The target was a bacterial DUF2203 family protein.

Target sequence: MPRRHFTPKQANRTLPLVRRIAADILAAGDELRSLGETPPAESVQALRQRIRDLMDELESIGCSWRDWDFETGLVDFPARIDGRPVLLCWRSDEETITWYHTPEGGYAARRPIPADLL

Starting nanobody, numbered sequentially along the chain: QVQLVESGGGLVQAGGSLRLSCAVSGRTSSIRRSGWFRQAPGKEREFVATIFRILTVPLYADSVKGRFTISRDTAKNMVFLQMNSLKIEDTALYYCAVKVKSGSTDYYDENDYNYWGQGTQVTVSS

The two are predicted to dock like this:
């Protein structure tokens, strides 16, 4: 059965793989931004397709890319804390996954994961 | 370094349509996303829609999904908001805004946007 949710420990164990994928997504975004005023259409198409494929790779792991600017890298991991569904929240400049939020609250409402769960 | 001028507001009957335009000038190559916000009398300014540069992904507030469409004409440096099936509660001052700074990923937060237009009034009558 494919994984449906993470514990904070499981998400942090997965993070080395997720970090590499996120770095590749961000590099492709940087490359798109560096193209000139009239870039070759096939170059734009190839880079966009690479981003989509990498985002699909995150989905296959069970997590989701949430940074549509493709600058910082934000990845959500489905989880449960105190029996409630939450999203563990990782920003690519953070060493480990230490934050979570409710699905409706979003990034702005993220809270620290209780230390005993890490 | 970026200037925004909205147009296209006005008075419209409920159920009707309007198209808002935002002319963007200055250092447009630094723009990461473009959005629309609105402020009704006595209420806080709220997110309406945004469109991202890299994948050209549009995102919408729940209250406008299916009725509003954000789009961009990159060649003309224009951002548009097509508003259909307008309701009285859509009455507001509509602002165009752009993000140029790196950082925060909260696309629905007005503090994430660095340059703003003056706003254009939309009034929906019964």
């Amino acid at each position: 059965m494919p994984r449906r949710h993470f514990t904070p420990k499981q998400a942090n164990r997965t993070l080395p793989l997720v970090r590499r994928i996120a770095a590749d997504i961000l590099a492709a975004g940087d490359e798109l931004r560096s193209l000139g005023e009239t870039p070759p259409a096939e170059s734009v198409q190839a880079l966009r397709q690479r981003i989509r494929d990498l985002m699909d790779e995150l989905e296959s792991i069970g997590c989701s890319w949430r940074d549509w600017d493709f600058e910082t890298g934000l990845v959500d991991f489905p989880a449960r804390i105190d029996g409630r569904p939450v999203l563990l929240c990782w920003r690519s400049d953070e060493e480990t996954i230490t934050w979570y939020h409710t699905p409706e609250g979003g990034y702005a409402a993220r809270r620290p994961i209780p230390a005993d769960l890490l | 370094q970026v200037q925004l001028v909205e147009s296209g507001g006005g008075l419209v009957q409920a159920g009707g349509s309007l198209r808002l335009s935002c002319a963007v000038s200055g250092r447009t190559s630094s723009i990461r996303r473009s959005g629309w916000f609105r402020q009704a009398p006595g209420k806080e300014r709220e997110f309406v829609a945004t469109i991202f540069r890299i994948l050209t992904v549009p995102l919408y507030a729940d209250s406008v999904k299916g009725r509003f469409t954000i789009s961009r004409d990159t060649a003309k440096n224009m951002v548009f908001l097509q508003m259909n099936s307008l309701k009285i509660e859509d009455t507001a001052l509509y602002y165009c805004a752009v993000k140029v700074k790196s950082g925060s990923t909260d696309y629905y937060d007005e503090n994430d946007y660095n340059y703003w237009g003056q706003g254009t009034q939309v009034t929906v009558s019964s």

All binding claims here are predictions from modeled interfaces, with structures and outcomes computed rather than measured.

The first variant combined p.Ile54Leu in CDR2 with p.Thr105Phe and p.Asn111Glu in CDR3. The original residues' contacts were unknown, since the starting nanobody could not be placed reliably. The replacements greatly boosted predicted affinity, giving the first working design. Leu54 lay against target Leu32, Arg33 and Phe70, its backbone hydrogen-bonded to Arg48. Phe105 met target Asp67, Thr72, Leu74, Arg91 and Tyr107, while Glu111 found no steady partner. Two hydrophobic anchors probably settled the pose, though neither was tested alone here.

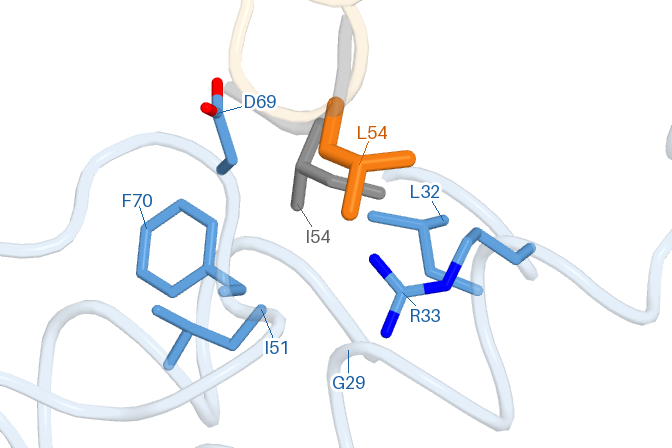
Replacement p.Ile54Leu near target Leu32, Arg33 and Phe70, with the old side chain gray, the new one orange and target residues blue. The close-ups each come from a single predicted structure, whose polar contacts are dashed; the description keeps to bonds found in a majority of the models.

Next, p.Thr56Glu changed a CDR2 threonine that grazed target Arg48. The prediction improved, and the replacement was kept. Glu56 lay along Arg48 and formed a salt bridge, suggesting a benefit from complementary charge. Binder Leu55 and Val57 also gained contact with target Ile51 and Trp68, respectively.

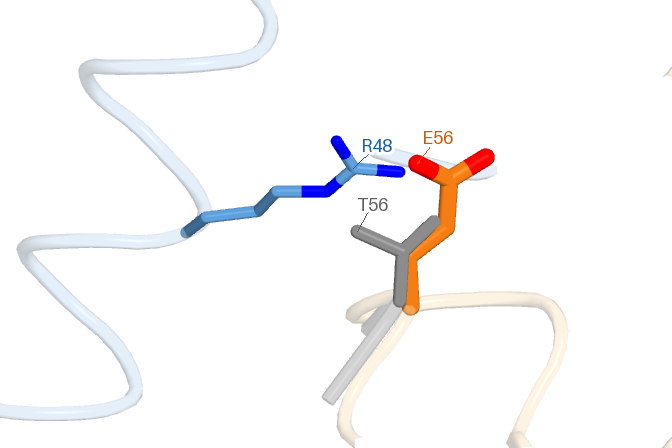
Replacement p.Thr56Glu beside target Arg48.

The binder was then altered by p.Phe52Arg and p.Tyr107Phe. Phe52, in CDR2, had rested on target Trp68, whereas the binder's Tyr107, in CDR3, had no steady contact. The modeled grip loosened sharply. No reliable pose remained, perhaps because a charged side chain had displaced an aromatic partner for Trp68.

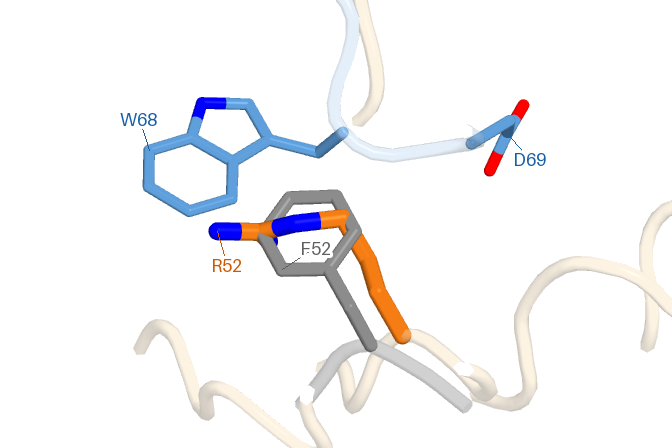
Replacement p.Phe52Arg near target Trp68 and Asp69.

In CDR2, p.Arg53Phe and p.Val57Thr replaced an arginine that brushed target Glu37 and Arg48 and a valine that sat on Trp68. The pair raised predicted affinity and entered the working design. Phe53 only skimmed Arg48, Thr57 stayed on Trp68, and binder Phe52 gained contact with target Asp69. Removing a positive charge near Arg48 may have helped.

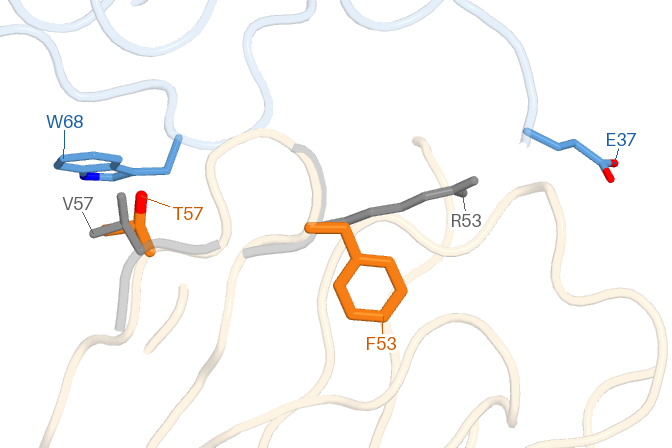
Replacements p.Val57Thr and p.Arg53Phe with target Glu37 and Trp68.

The CDR3 replacements p.Ser102Arg and p.Asp112Asn involved a serine at the fringe of target Glu71 and an aspartate with no steady partner. The prediction was essentially unchanged, so the working design stood. Arg102 formed no salt bridge with Glu71, and Asn112 remained unengaged. Nearby opposite charges do not necessarily pair.

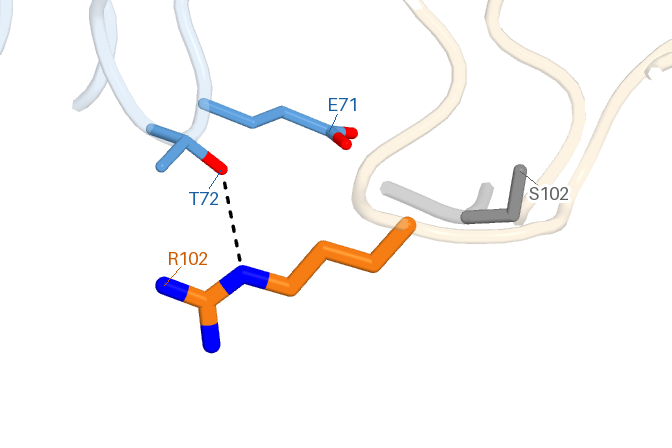
Replacement p.Ser102Arg near target Glu71 and Thr72.

Another variant paired p.Glu56Asp with p.Ser102His, changing the salt-bridge partner of target Arg48 and the serine beside Glu71. Its computed grip loosened. His102 packed against Glu71, while Asp56 kept the bridge but no longer lay along Arg48. Binder Arg72 also came close to Arg48, so shorter reach and charge repulsion were both plausible costs.

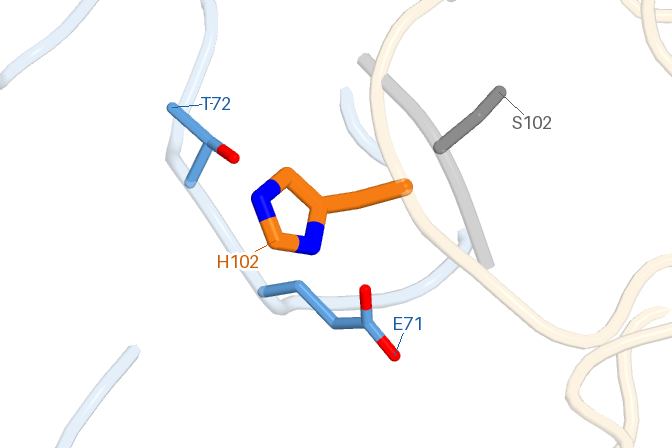
Replacement p.Ser102His near target Glu71 and Thr72.

Then came p.Phe53Trp, p.Leu54Glu and p.Phe105Gln. Phe53 had skimmed target Arg48, Leu54 had covered Gly29, Leu32, Arg33 and Phe70, and Phe105 had covered Asp67, Leu74, Arg91 and Tyr107. Predicted affinity fell steeply. Trp53 stayed peripheral, Glu54 lost Gly29 and Arg33, and Gln105 shifted to hydrogen-bond with target Asp69 and the Trp68 backbone. The new bonds apparently could not repay the lost hydrophobic packing.

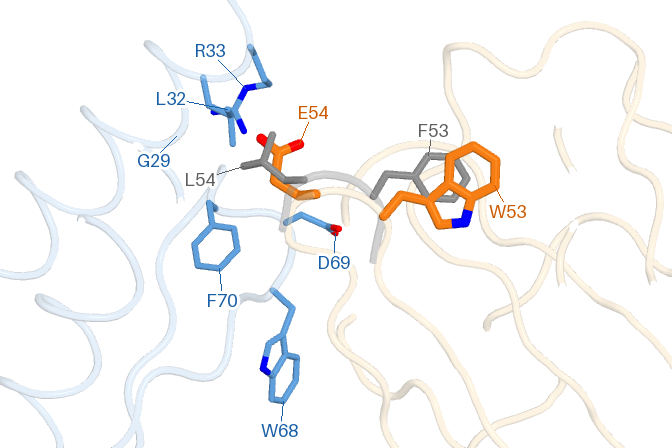
Replacements p.Leu54Glu and p.Phe53Trp with target Leu32, Arg33, Trp68 and Phe70.

The single replacement p.Gly103Asp changed a CDR3 glycine that lightly touched target Tyr107. The prediction stayed about level, and the variant was not adopted. Asp103 gained a hydrogen bond to target Thr72 and a salt bridge to Arg91. The cost of stripping water from these groups may have canceled the gain.

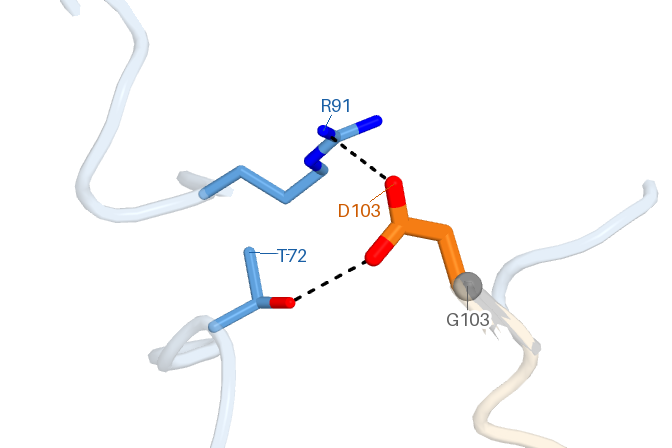
Replacement p.Gly103Asp with target Thr72 and Arg91.

The binder was next altered by p.Leu54Lys and p.Leu55Glu. Leu54 had occupied the patch around target Leu32 and Phe70, and Leu55 had lain against Arg48, Ile51 and Phe70. The modeled grip became far looser. Lys54 merely grazed Leu32 and Arg33, while Glu55 retained Phe70 and made a backbone hydrogen bond to Arg48 but lost Ile51. Charges seemed ill suited to this largely nonpolar surface.

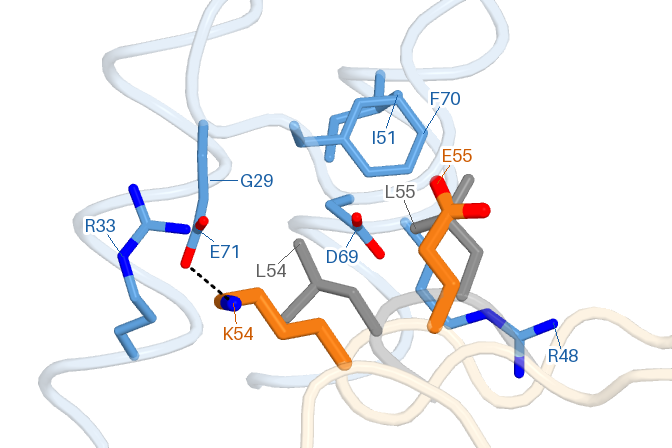
Replacements p.Leu54Lys and p.Leu55Glu near target Arg33, Arg48, Ile51 and Phe70.

With p.Glu56Tyr, an aromatic ring replaced the glutamate paired with target Arg48. This reduced predicted affinity. Tyr56 hardly reached Arg48, and binder Leu54 lost contact with target Arg33. Made alone, this replacement offered direct support for keeping a negative charge here.

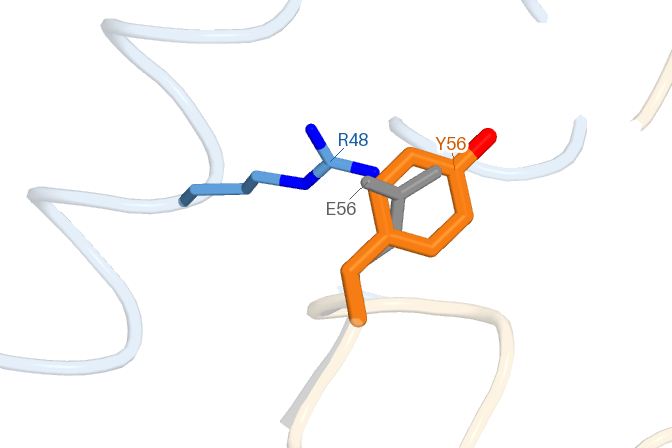
Replacement p.Glu56Tyr beside target Arg48.

The pair p.Leu55Pro and p.Phe105Pro changed the leucine on target Ile51 and Phe70 and the phenylalanine on Leu74 and Tyr107. The prediction was far worse than for the working design. The binder could no longer be placed with confidence. Proline offers less packing surface and restricts the backbone, so either loop may have been distorted.

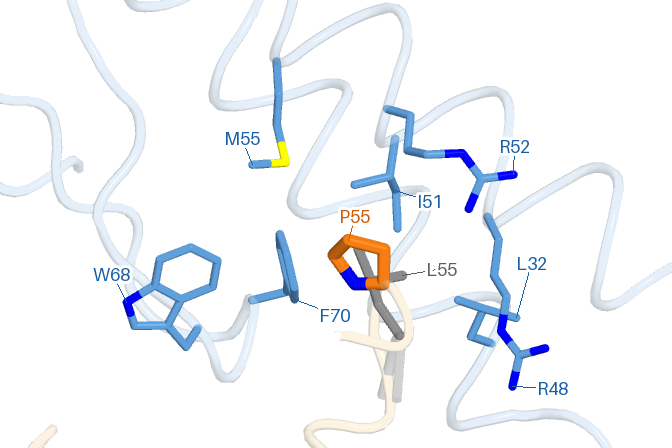
Replacement p.Leu55Pro near target Arg48, Ile51 and Phe70.

Next were p.Phe52His and p.Asp106Glu. Phe52 had touched target Trp68 and Asp69, while Asp106, in CDR3, had rested on Gly106 and Tyr107 and hydrogen-bonded to the backbone of Tyr107 and Ala108. The computed grip weakened. His52 retained only Trp68, and Glu106 kept the hydrogen bonds but packed on Ala108 instead. Even similar side chains apparently fitted less closely.

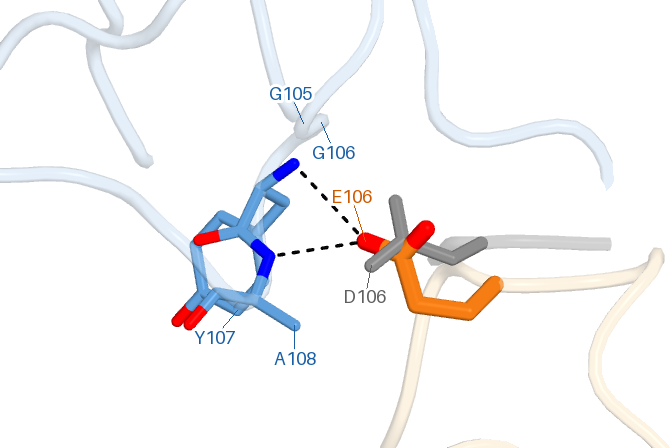
Replacement p.Asp106Glu beside target Gly106, Tyr107 and Ala108.

In CDR2, p.Leu54Ile and p.Leu59Gly changed the leucine on target Leu32, Arg33 and Phe70 and another at the edge of Trp68. Predicted affinity declined. Ile54 kept most contacts but lost Leu32, Gly59 had no steady partner, and binder Asp106 lost its packing on target Gly106 and Tyr107. Isoleucine's earlier branch point may have fitted less well, although glycine could also have loosened the loop.

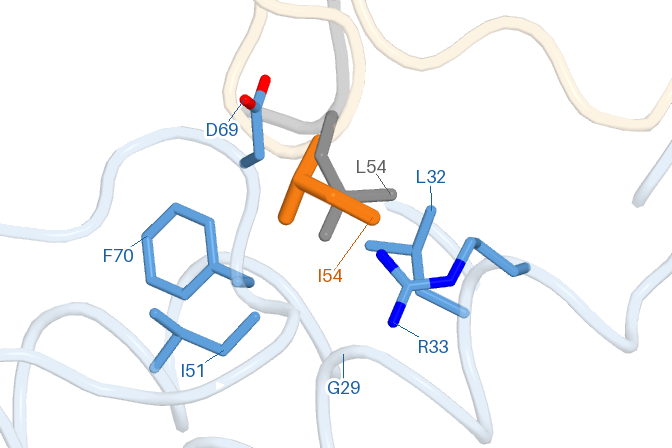
Replacement p.Leu54Ile near target Gly29, Leu32, Arg33 and Phe70.

A further variant combined p.Phe52His, p.Leu54Ala and p.Glu56Phe, at residues that had engaged target Trp68, the Leu32 patch and Arg48, respectively. The prediction fell behind the working design. His52 left Trp68 and hydrogen-bonded to the Asp69 backbone, Ala54 only brushed Arg33, and Phe56 lay on Arg48 without a salt bridge. Binder Leu55 picked up target Leu32, perhaps partly compensating for the small alanine.

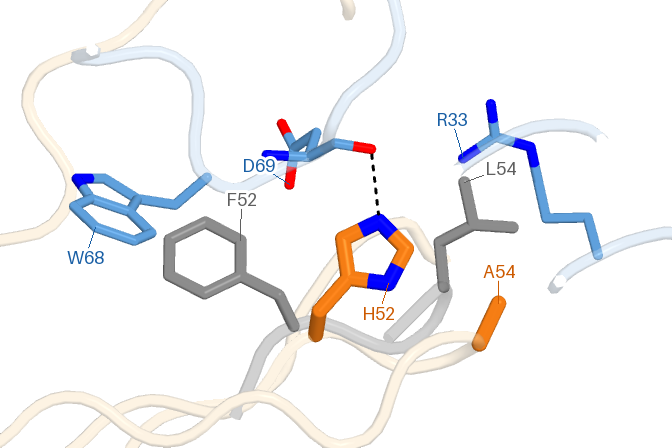
Replacements p.Leu54Ala and p.Phe52His with target Arg33, Trp68 and Asp69, the old binder overlaid on the new pose.

The binder was then altered by p.Phe52Trp and p.Glu56Tyr, changing the ring on target Trp68 and Asp69 and the partner of Arg48. Its modeled grip loosened greatly. Trp52 kept both contacts and added a hydrogen bond to Asp69, while Tyr56 again only grazed Arg48. The decline exceeded that of p.Glu56Tyr alone, implicating tryptophan, though its contacts did not explain why.

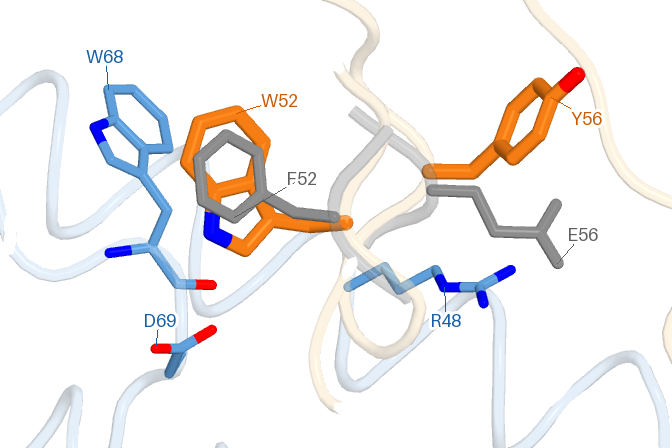
Replacements p.Phe52Trp and p.Glu56Tyr with target Arg48, Trp68 and Asp69.

Together, p.Glu56Arg, p.Phe105Asp and p.Asp106Met changed the residues that had engaged target Arg48, the Leu74 patch and the backbone of Tyr107 and Ala108. They severely compromised predicted affinity. Arg56 put like charge beside Arg48, Asp105 retained only Tyr107, and Met106 touched Ala108 without hydrogen bonds. Each could have contributed.

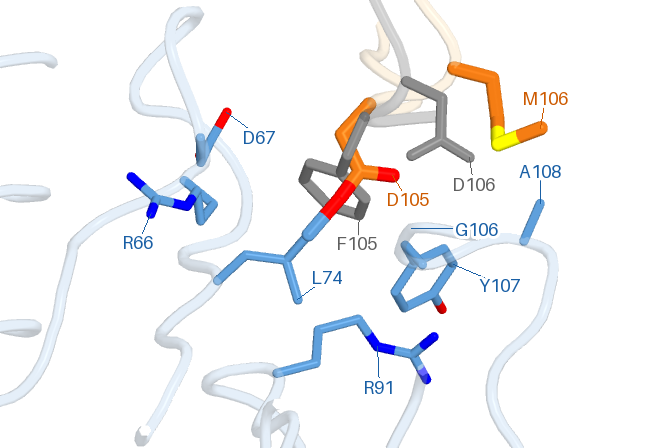
Replacements p.Phe105Asp and p.Asp106Met near target Leu74, Arg91, Tyr107 and Ala108.

On its own, p.Phe105Glu replaced the ring lying on target Asp67, Leu74, Arg91 and Tyr107. The prediction was a step back from the working design. Glu105 kept Leu74 and Tyr107 but formed no salt bridge with Arg91, and binder Leu54 lost some packing too. This site seemed to prefer a broad nonpolar face to a charge.

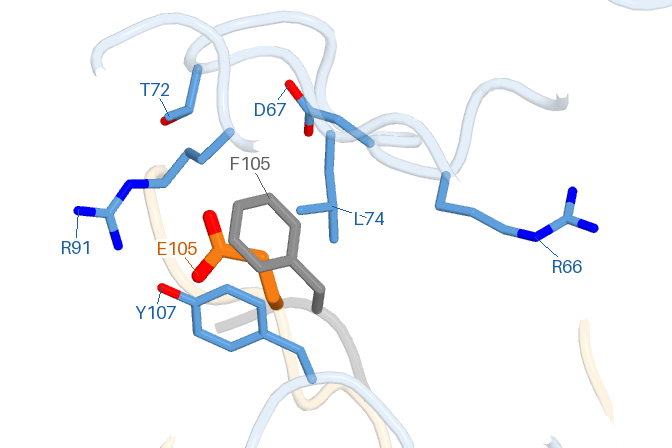
Replacement p.Phe105Glu near target Asp67, Leu74, Arg91 and Tyr107.

The binder was also altered by p.Arg33Ser in CDR1 and p.Val100Thr in CDR3. Its Arg33 had formed a salt bridge with target Asp69, while Val100 had no steady contact. The computed grip tightened, and both replacements were kept. Neither new residue touched the target steadily. Binder Leu59 settled onto target Trp68, but Leu54, Glu56 and Phe105 each lost some packing, so the contacts left the gain unexplained.

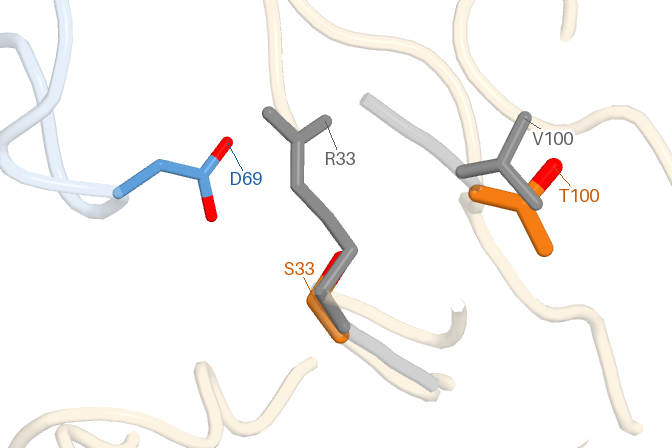
Replacements p.Arg33Ser and p.Val100Thr with target Asp69.

This variant was the best overall, predicted to bind far better than the start. It carried p.Arg33Ser, p.Arg53Phe, p.Ile54Leu, p.Thr56Glu, p.Val57Thr, p.Val100Thr, p.Thr105Phe and p.Asn111Glu.

Final sequence: QVQLVESGGGLVQAGGSLRLSCAVSGRTSSIRSSGWFRQAPGKEREFVATIFFLLETPLYADSVKGRFTISRDTAKNMVFLQMNSLKIEDTALYYCAVKTKSGSFDYYDEEDYNYWGQGTQVTVSS

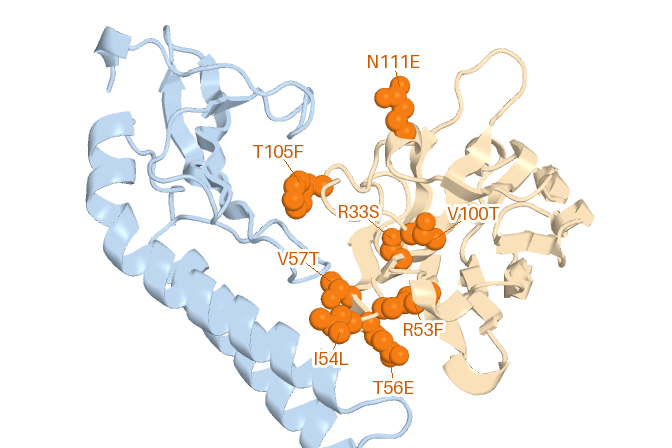
The final complex, with the target pale blue, the binder pale orange and side chains differing from the start as orange spheres.

Overall, the predictions favored hydrophobic anchors on both CDR2 and CDR3. Binder Leu54 and Leu55 covered helical target residues Leu32, Arg33, Arg48 and Ile51 together with loop residue Phe70, and Phe52, Thr57 and Leu59 gathered around target Trp68. Binder Phe105 covered target Asp67, Thr72, Leu74 and Tyr107, while the short Asp106 hydrogen-bonded to the backbone of Tyr107 and Ala108. Binder Arg32 and Lys99 supplied positive partners for target Glu71 and Asp69, respectively, though neither was varied. Glutamate was favored at binder position 56, near target Arg48, although it was not a steady contact in the final model.

The predictions argued against charged or polar residues and proline at binder positions 54, 55 and 105, against replacing Phe52 or Asp106, and against aromatic or positive residues at 56, with much of that evidence coming from combined replacements. They favored preserving close packing over simply adding hydrogen bonds or salt bridges.